The binder covers a mostly helical surface of a DUF6451 domain-containing protein from Schistosoma margrebowiei. Two helical stretches and the loop between them present a mix of hydrophobic, amide and positively charged side chains.

Target sequence: MENVESFTYLGSIIDEQGGSDADVKARIGKASTAFLQLKNIWNSKQLSTNIKVRIFNTNVKAVLLYRAETWRTTTTTIKKVQVFINSCLRKILNIHWPDTISNSLLWERTNQLPAEEEIRKRR

The binder is a nanobody of 118 residues, starting from this sequence: EVQLQESGGGLVQAGGSLRLSCAASGSISGALLMGWYRQAPGKQREVVAVIFRNGGPEYVDSVKGRFTISRDNAKNTVYLQMNSLKPEDTAVYYCNVATDGGDLREEWGKGTLVTVSS

Backbone model:
């Protein structure tokens, strides 16, 4: 019996239960790499926050949410996507411990929707 | 995959102008982000200007009104027109293109030196 745990085909990953969890994990990894590659942008003191967020949306979030309309996954897995996005946005706003803001305020300042809503709108 | 070569740098007097060119070995019409960066001696490479695939240009505050980024997709070339140059603009200037093939891929040019004398 063939046991197909995961394979990358046509830009998606299917786990053995037919869900998208492995694909979501892979997308987070790729988006993390993209975010790190663009560190010269995030570290710029001369680019406005609005420009940085626009670059994030077009170059990191696009990688993260590639084919997200096809995801069949749990709320817990979507929360991992949200945690990644929030981490990036806090770094863009230069927010570090002990300074913190709520997720709602973070999204308002960066003109972001919650990840679950953004994925839903793609369907 | 895409190779980038900058040209147009040189020595120029303060107040002068230069036009930098970044020739790409392949199509740039699909690039997500194109930009110019600079690195002064002893400093980190920093962004100067970017241009989005479907949007206009954006600049760091120190060059707004003096520099203009543009692209010519037919020639696969990105430009940086630099006017009213200051000694503080002295740096090696790098072209960068970011493309999406499922992963973000950055390609960098080799750089062109701009020296602005007082």
């Amino acid at each position: 019996m063939e046991n197909v745990e995961s394979f990358t085909y046509l830009g998606s990953i299917i786990d053995e239960q037919g869900g998208s969890d492995a694909d979501v994990k892979a997308r987070i990894g790729k988006a993390s790499t993209a975010f790190l590659q663009l560190k010269n942008i995030w570290n710029s003191k001369q680019l406005s926050t609005n420009i940085k967020v626009r670059i994030f949306n077009t170059n990191v979030k696009a990688v993260l949410l590639y084919r997200a309309e096809t995801w069949r996954t749990t709320t817990t897995t979507i929360k991992k996507v949200q945690v990644f996005i929030n981490s990036c946005l806090r770094k863009i706003l230069n927010i570090h411990w002990p300074d913190t803001i709520s997720n709602s305020l973070l999204w308002e300042r960066t003109n972001q929707l919650p990840a679950e809503e953004e994925i839903r709108k793609r369907r | 995959e895409v190779q980038l070569q900058e040209s147009g740098g040189g020595l120029v007097q303060a107040g002068g102008s230069l036009r930098l060119s970044c020739a790409a070995s392949g199509s740039i019409s699909g690039a997500l982000l194109m930009g110019w960066y600079r690195q002064a001696p002893g400093k980190q490479r920093e962004v100067v200007a970017v241009i989005f695939r479907n949007g206009g240009p954006e600049y760091v505050d120190s060059v707004k009104g003096r520099f203009t980024i543009s692209r010519d997709n037919a020639k696969n070339t990105v430009y940086l027109q630099m006017n009213s140059l200051k000694p503080e603009d002295t740096a090696v200037y790098y072209c960068n293109v970011a493309t999406d093939g499922g992963d973000l891929r950055e390609e960098w040019g080799k750089g062109t030196l701009v020296t602005v004398s007082s």

Residues are numbered sequentially along each chain, without an antibody numbering scheme. Every structure and every change in binding described here is a computed prediction, unconfirmed by measurement.

At the start, the binder's CDR1 leucines, Leu32 and Leu33, lie against target Asn59, with Leu33 also reaching Ile55. CDR2 meets target Ile51, Arg54 and Ile55, while CDR3 runs along the target from Arg27 to Leu38. The framework takes part too, covering target Asn40, Gln46 and Leu47. Each mutant carries one replacement and is compared with the parent, meaning the best design so far.

## Mutant 1: Asp103Gly

Incorporating Asp103Gly is predicted to reduce affinity sharply. In the parent, this CDR3 aspartate rests against target Lys30 and forms a salt bridge with it. Glycine removes the charge and gives the backbone more freedom. Either could matter in this particular parent, but the mutant cannot be placed reliably on the target, so the cause stays open. The starting design remains the parent.

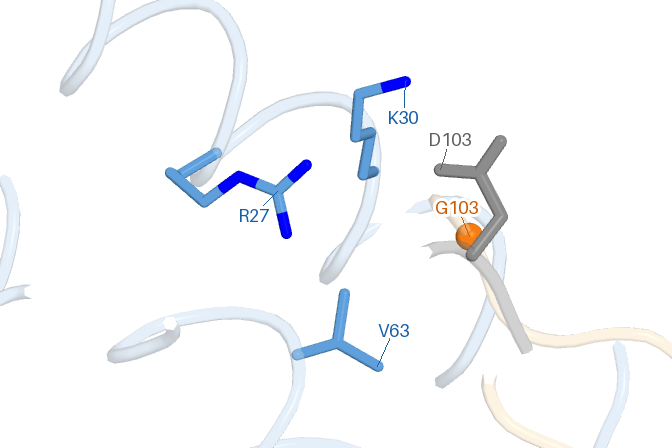
Asp103Gly is laid onto the parent's pose near target Arg27, Lys30 and Val63, with the old side chain in gray, the new one in orange and target residues in blue. Here and below, any dashes link polar atoms that lie close in one sampled model; the text goes by what most predictions agree on, which may be fewer bonds.

## Mutant 2: Gly56Ser

Assuming the binder acquires Gly56Ser, the modelled complex is more stable. Gly56 in CDR2 only grazes target Arg54, whereas serine forms a hydrogen bond with it. A small hydroxyl group suits arginine, which has several hydrogen-bond donors, and the new bond probably explains the gain. The mutant comes out ahead despite losing a backbone hydrogen bond from binder Gly102 to target Arg27. Ser56 is carried forward.

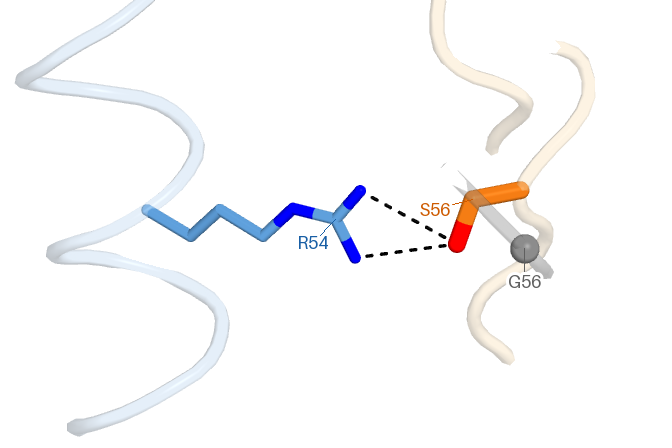
Gly56Ser is shown beside target Arg54.

## Mutant 3: Phe52Glu

Placed in the parent, Phe52Glu appears strongly unfavorable to predicted binding. The CDR2 phenylalanine lies against target Arg54 and Ile55, and with glutamate no dependable binding arrangement emerges. An acid might seem a natural partner for arginine, but an aromatic ring can cover both the arginine and the neighboring isoleucine. Glutamate probably gives up that packing and puts a charge against a nonpolar surface. Phe52 stays.

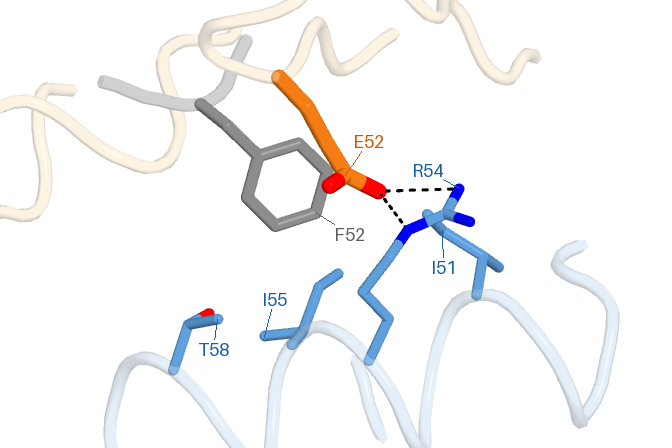
Phe52Glu is shown among target Ile51, Arg54, Ile55 and Thr58.

## Mutant 4: Asn54Asp

Incorporating Asn54Asp is expected to boost affinity. The binder's Asn54, also in CDR2, makes only slight contact with the target's Arg54, and aspartate turns this into a salt bridge. The two side chains are nearly the same size and shape, so the added negative charge is the likely source of the gain. This mutant, carrying Asp54 and Ser56, becomes the parent.

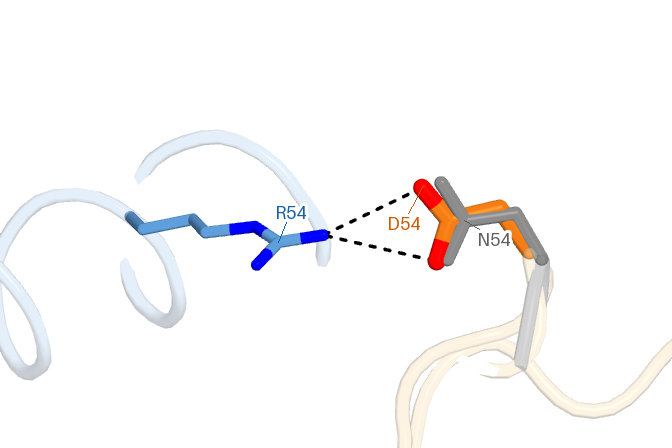
Binder replacement Asn54Asp is shown facing target Arg54.

## Mutant 5: Val50Arg

With Val50Arg in the binder, the complex is computed to be far less stable. Val50 in CDR2 lightly touches target Ile41 and Ile55, and the arginine mutant has no well-defined position on the target. A long, charged side chain is probably hard to accommodate beside these isoleucines, even though the valine itself makes little contact. The parent keeps Val50.

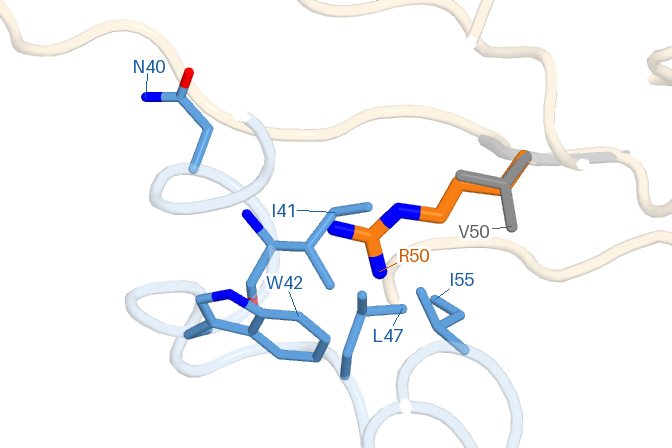
Val50Arg is overlaid on the parent's pose near target Asn40, Ile41, Trp42, Leu47 and Ile55.

## Mutant 6: Asp54Thr

The prediction for Asp54Thr is unfavorable to binding. The salt bridge from binder Asp54 to target Arg54 gives way to a glancing contact. Threonine is polar but neutral, like the original asparagine, and both fare worse than aspartate. Together they suggest that this position benefits specifically from negative charge. Asp54 is retained.

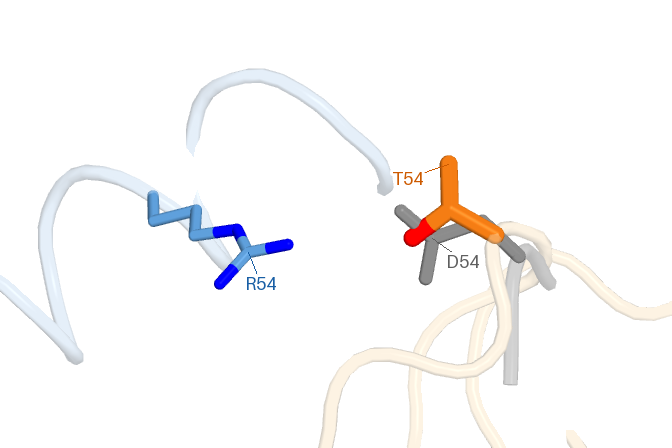
Binder replacement Asp54Thr is shown next to target Arg54.

## Mutant 7: Asp103Asn

Incorporating Asp103Asn is predicted to leave affinity about the same. The salt bridge to target Lys30 disappears, and the asparagine instead brushes target Thr33, Ala34 and Gln37. The present parent therefore seems able to do without that charge pair, perhaps because an exposed salt bridge gains little over contact with water. The replacement is not adopted.

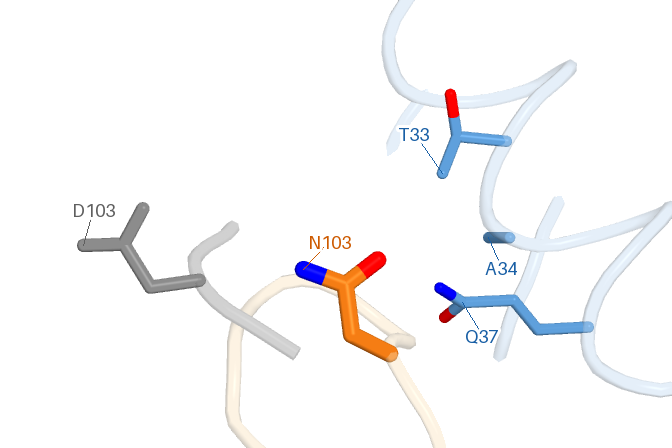
Asp103Asn is shown near target Thr33, Ala34 and Gln37, with the parent laid onto the mutant's pose.

## Mutant 8: Arg105Asp

Assuming the binder acquires Arg105Asp, the predicted complex is less stable. Neither residue at this CDR3 position keeps a consistent contact with the target, so the contacts do not explain the loss. An indirect effect of the charge reversal on loop shape is possible. Arg105 stays.

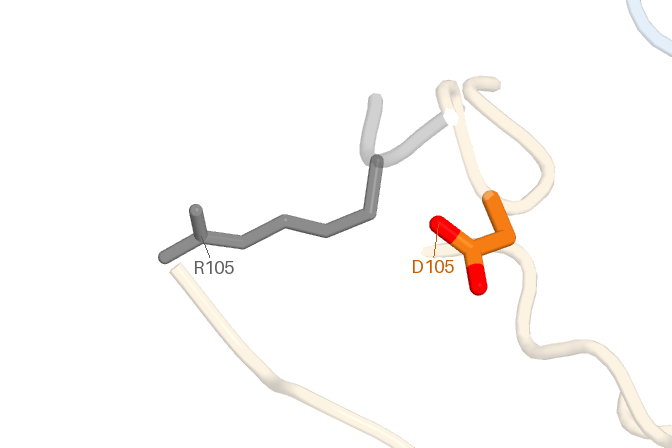
Arg105Asp is shown with the parent laid onto the mutant's pose, and no target residue is close enough to be drawn.

## Mutant 9: Glu106Lys

In the model, Glu106Lys seems inconsequential for binding. The CDR3 glutamate skims target Thr33 and Gln37, and lysine keeps only a light touch on Gln37. Both are long, polar side chains near neutral target residues, which may be why the sign of the charge matters so little. The parent is unchanged.

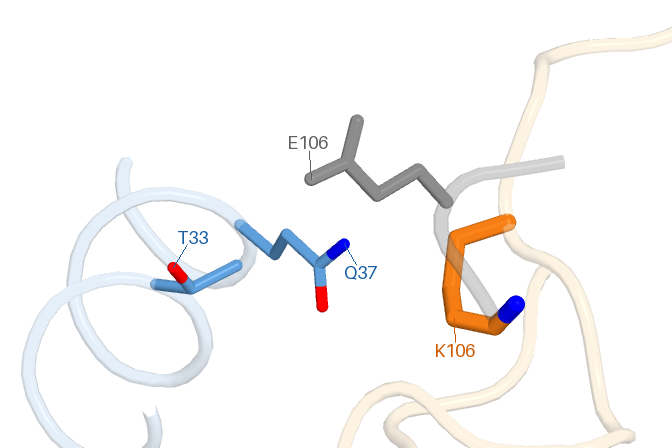
Glu106Lys is shown alongside target Thr33 and Gln37.

## Mutant 10: Asp103Tyr

Incorporating Asp103Tyr is not expected to alter affinity appreciably. The salt bridge to target Lys30 is lost, while the tyrosine settles against target Ala34 and Gln37. Elsewhere, binder Glu46 gains a hydrogen bond to target Gln46. These changes may offset one another, although the asparagine mutant suggests that there is little loss to offset. Tyrosine is not carried forward.

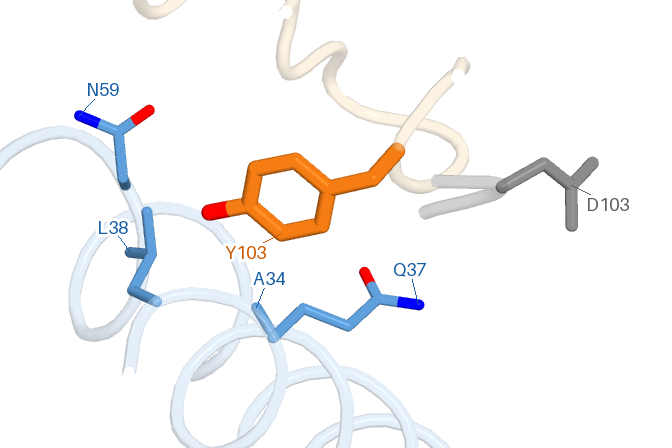
Asp103Tyr is shown near target Ala34, Gln37, Leu38 and Asn59, with the parent overlaid on the mutant's pose.

## Mutant 11: Ser56Tyr

Once the binder carries Ser56Tyr, the modelled complex is much less stable. Serine hydrogen-bonds to target Arg54 in the parent, but the tyrosine mutant yields no trustworthy placement. Tyrosine also has a hydroxyl, though it sits at the far end of a bulky ring. Since both glycine and serine are accommodated here, size is the likely problem. Ser56 remains.

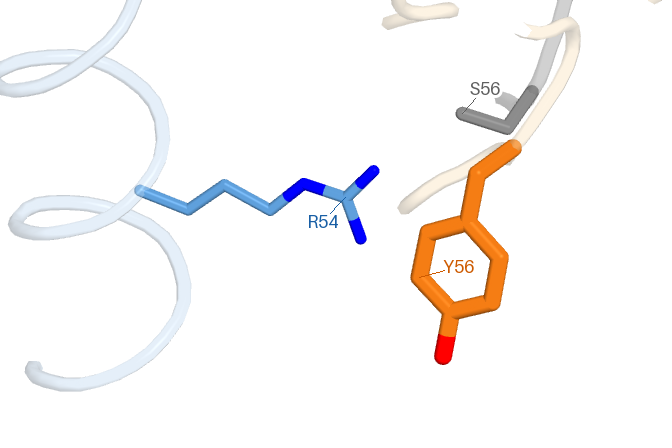
Ser56Tyr is shown beside target Arg54.

## Mutant 12: Leu32Ile

Placed in the parent, Leu32Ile appears to make little difference to predicted binding. In this parent the CDR1 leucine only grazes target Thr58 and Asn59, while isoleucine sits more firmly against Asn59. CDR3 also adds contacts: a backbone hydrogen bond from Gly102 to target Arg27, and packing of Asp103 against target Lys30 and Leu104 against target Asn59. These additions bring no clear benefit, and the two similar hydrophobic residues seem interchangeable. Leu32 is kept.

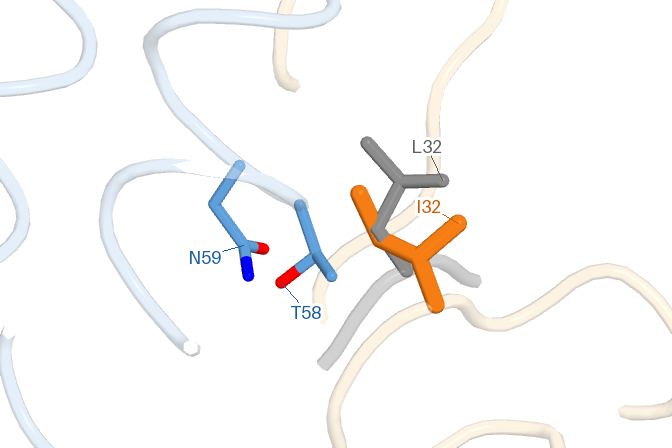
Leu32Ile is shown with target Thr58 and Asn59.

## Mutant 13: Ala98Ser

Incorporating Ala98Ser leaves computed affinity essentially unchanged. Ala98 in CDR3 makes marginal contact with target Asn59, and serine forms a hydrogen bond with it. The bond may merely repay the cost of taking the hydroxyl out of water, so a new hydrogen bond need not be a net gain. The parent retains Ala98.

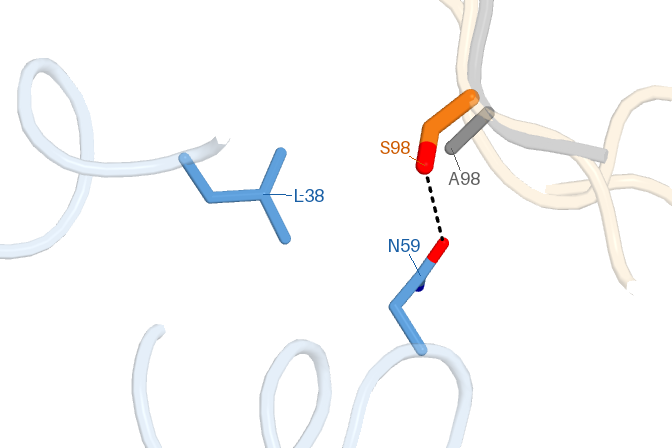
Ala98Ser is shown near target Leu38 and Asn59.

## Mutant 14: Asp103Gly

Assuming the present parent acquires Asp103Gly, the complex is predicted to be more stable. The salt bridge to target Lys30 goes, and glycine lies lightly against target Ala34, Gln37 and Leu38. Binder Asp61 gains a hydrogen bond between its backbone and that of target Gln46, while binder Leu33 loses its packing against target Asn59.

The same replacement was predicted to be very damaging in the starting design, which lacked Ser56 and Asp54. One reading is that a better-anchored CDR2 lets CDR3 give up Lys30 and use glycine's flexibility to settle differently. The contacts do not establish this, and neither CDR2 replacement is isolated as the cause of the reversal. Gly103 is carried forward.

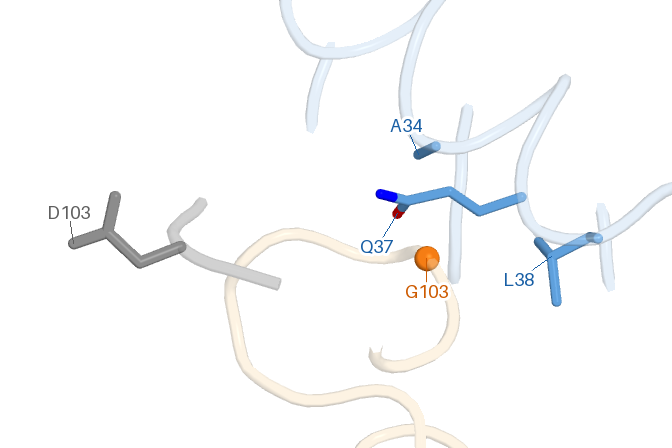
Asp103Gly is shown near target Ala34, Gln37 and Leu38, with the parent laid onto the mutant's pose.

## Mutant 15: Val50Asp

Val50Asp seems highly unfavorable to modelled binding. The valine has just a slight contact with target Ile55, yet the aspartate mutant finds no convincing binding arrangement. Aspartate is far smaller than arginine and opposite in charge, so their shared outcome suggests that this nonpolar spot tolerates charge poorly. Val50 stays.

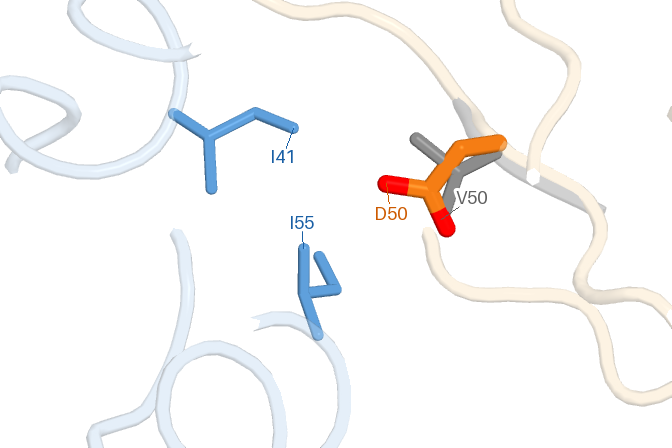
Val50Asp is overlaid on the parent's pose beside target Ile41 and Ile55.

## Mutant 16: Ala98Leu

Incorporating Ala98Leu is predicted to reduce affinity greatly. Alanine sits at the edge of contact with target Asn59, and the leucine mutant cannot be positioned with confidence. Given that serine is tolerated, leucine probably needs more room than is available, crowding either the target or CDR3 itself. Ala98 is retained.

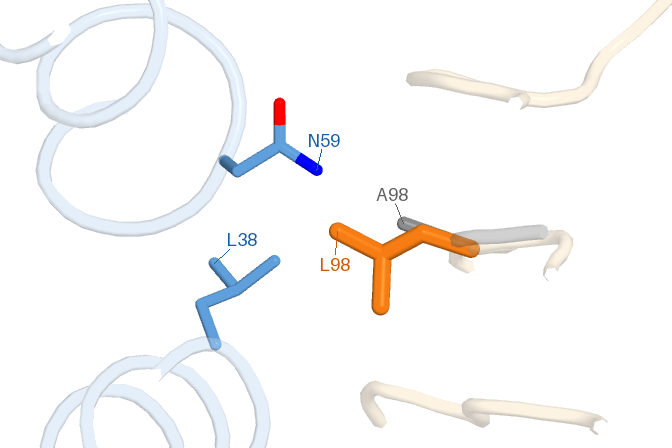
Ala98Leu is laid onto the parent's pose near target Leu38 and Asn59.

## The resulting design and what the target favors

The best design overall is mutant 14, which combines Asn54Asp, Gly56Ser and Asp103Gly. It is predicted to bind far better than the starting design, and its interface is modelled with confidence.

Final sequence: EVQLQESGGGLVQAGGSLRLSCAASGSISGALLMGWYRQAPGKQREVVAVIFRDGSPEYVDSVKGRFTISRDNAKNTVYLQMNSLKPEDTAVYYCNVATDGGGLREEWGKGTLVTVSS

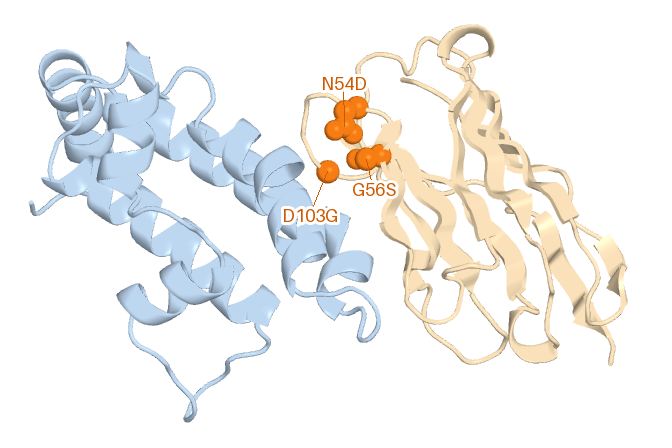
The whole final complex is shown with the target in pale blue, the binder in pale orange and the side chains that differ from the start as orange spheres.

The predictions favor a binder that surrounds target Arg54 with complementary groups from CDR2: a negative charge at binder position 54, a small hydroxyl at 56, and the aromatic Phe52, which also covers target Ile55.

Hydrophobic contacts extend the interface. Binder Leu33 meets target Ile55, Leu104 meets Leu38, and Val47 meets Ile41 and Leu47, while leucine or isoleucine at binder position 32 lies against Asn59. Binder Glu58 rests against target Ile51. In the framework, Val60, Asp61 and Ser62 hold the target loop around Gln46 through packing and hydrogen bonds, and Tyr37 and the Arg45 backbone engage target Asn40. Apart from position 32, these positions were not varied, so their side-chain preferences are untested.

The predictions argue against either charge at binder position 50, an acid in place of Phe52 or Arg105, and bulky residues at 56 or 98. Binder position 106 accepts either charge. Glycine is favored at 103, but only in the design that already carries Asp54 and Ser56, where the salt bridge to target Lys30 appears dispensable.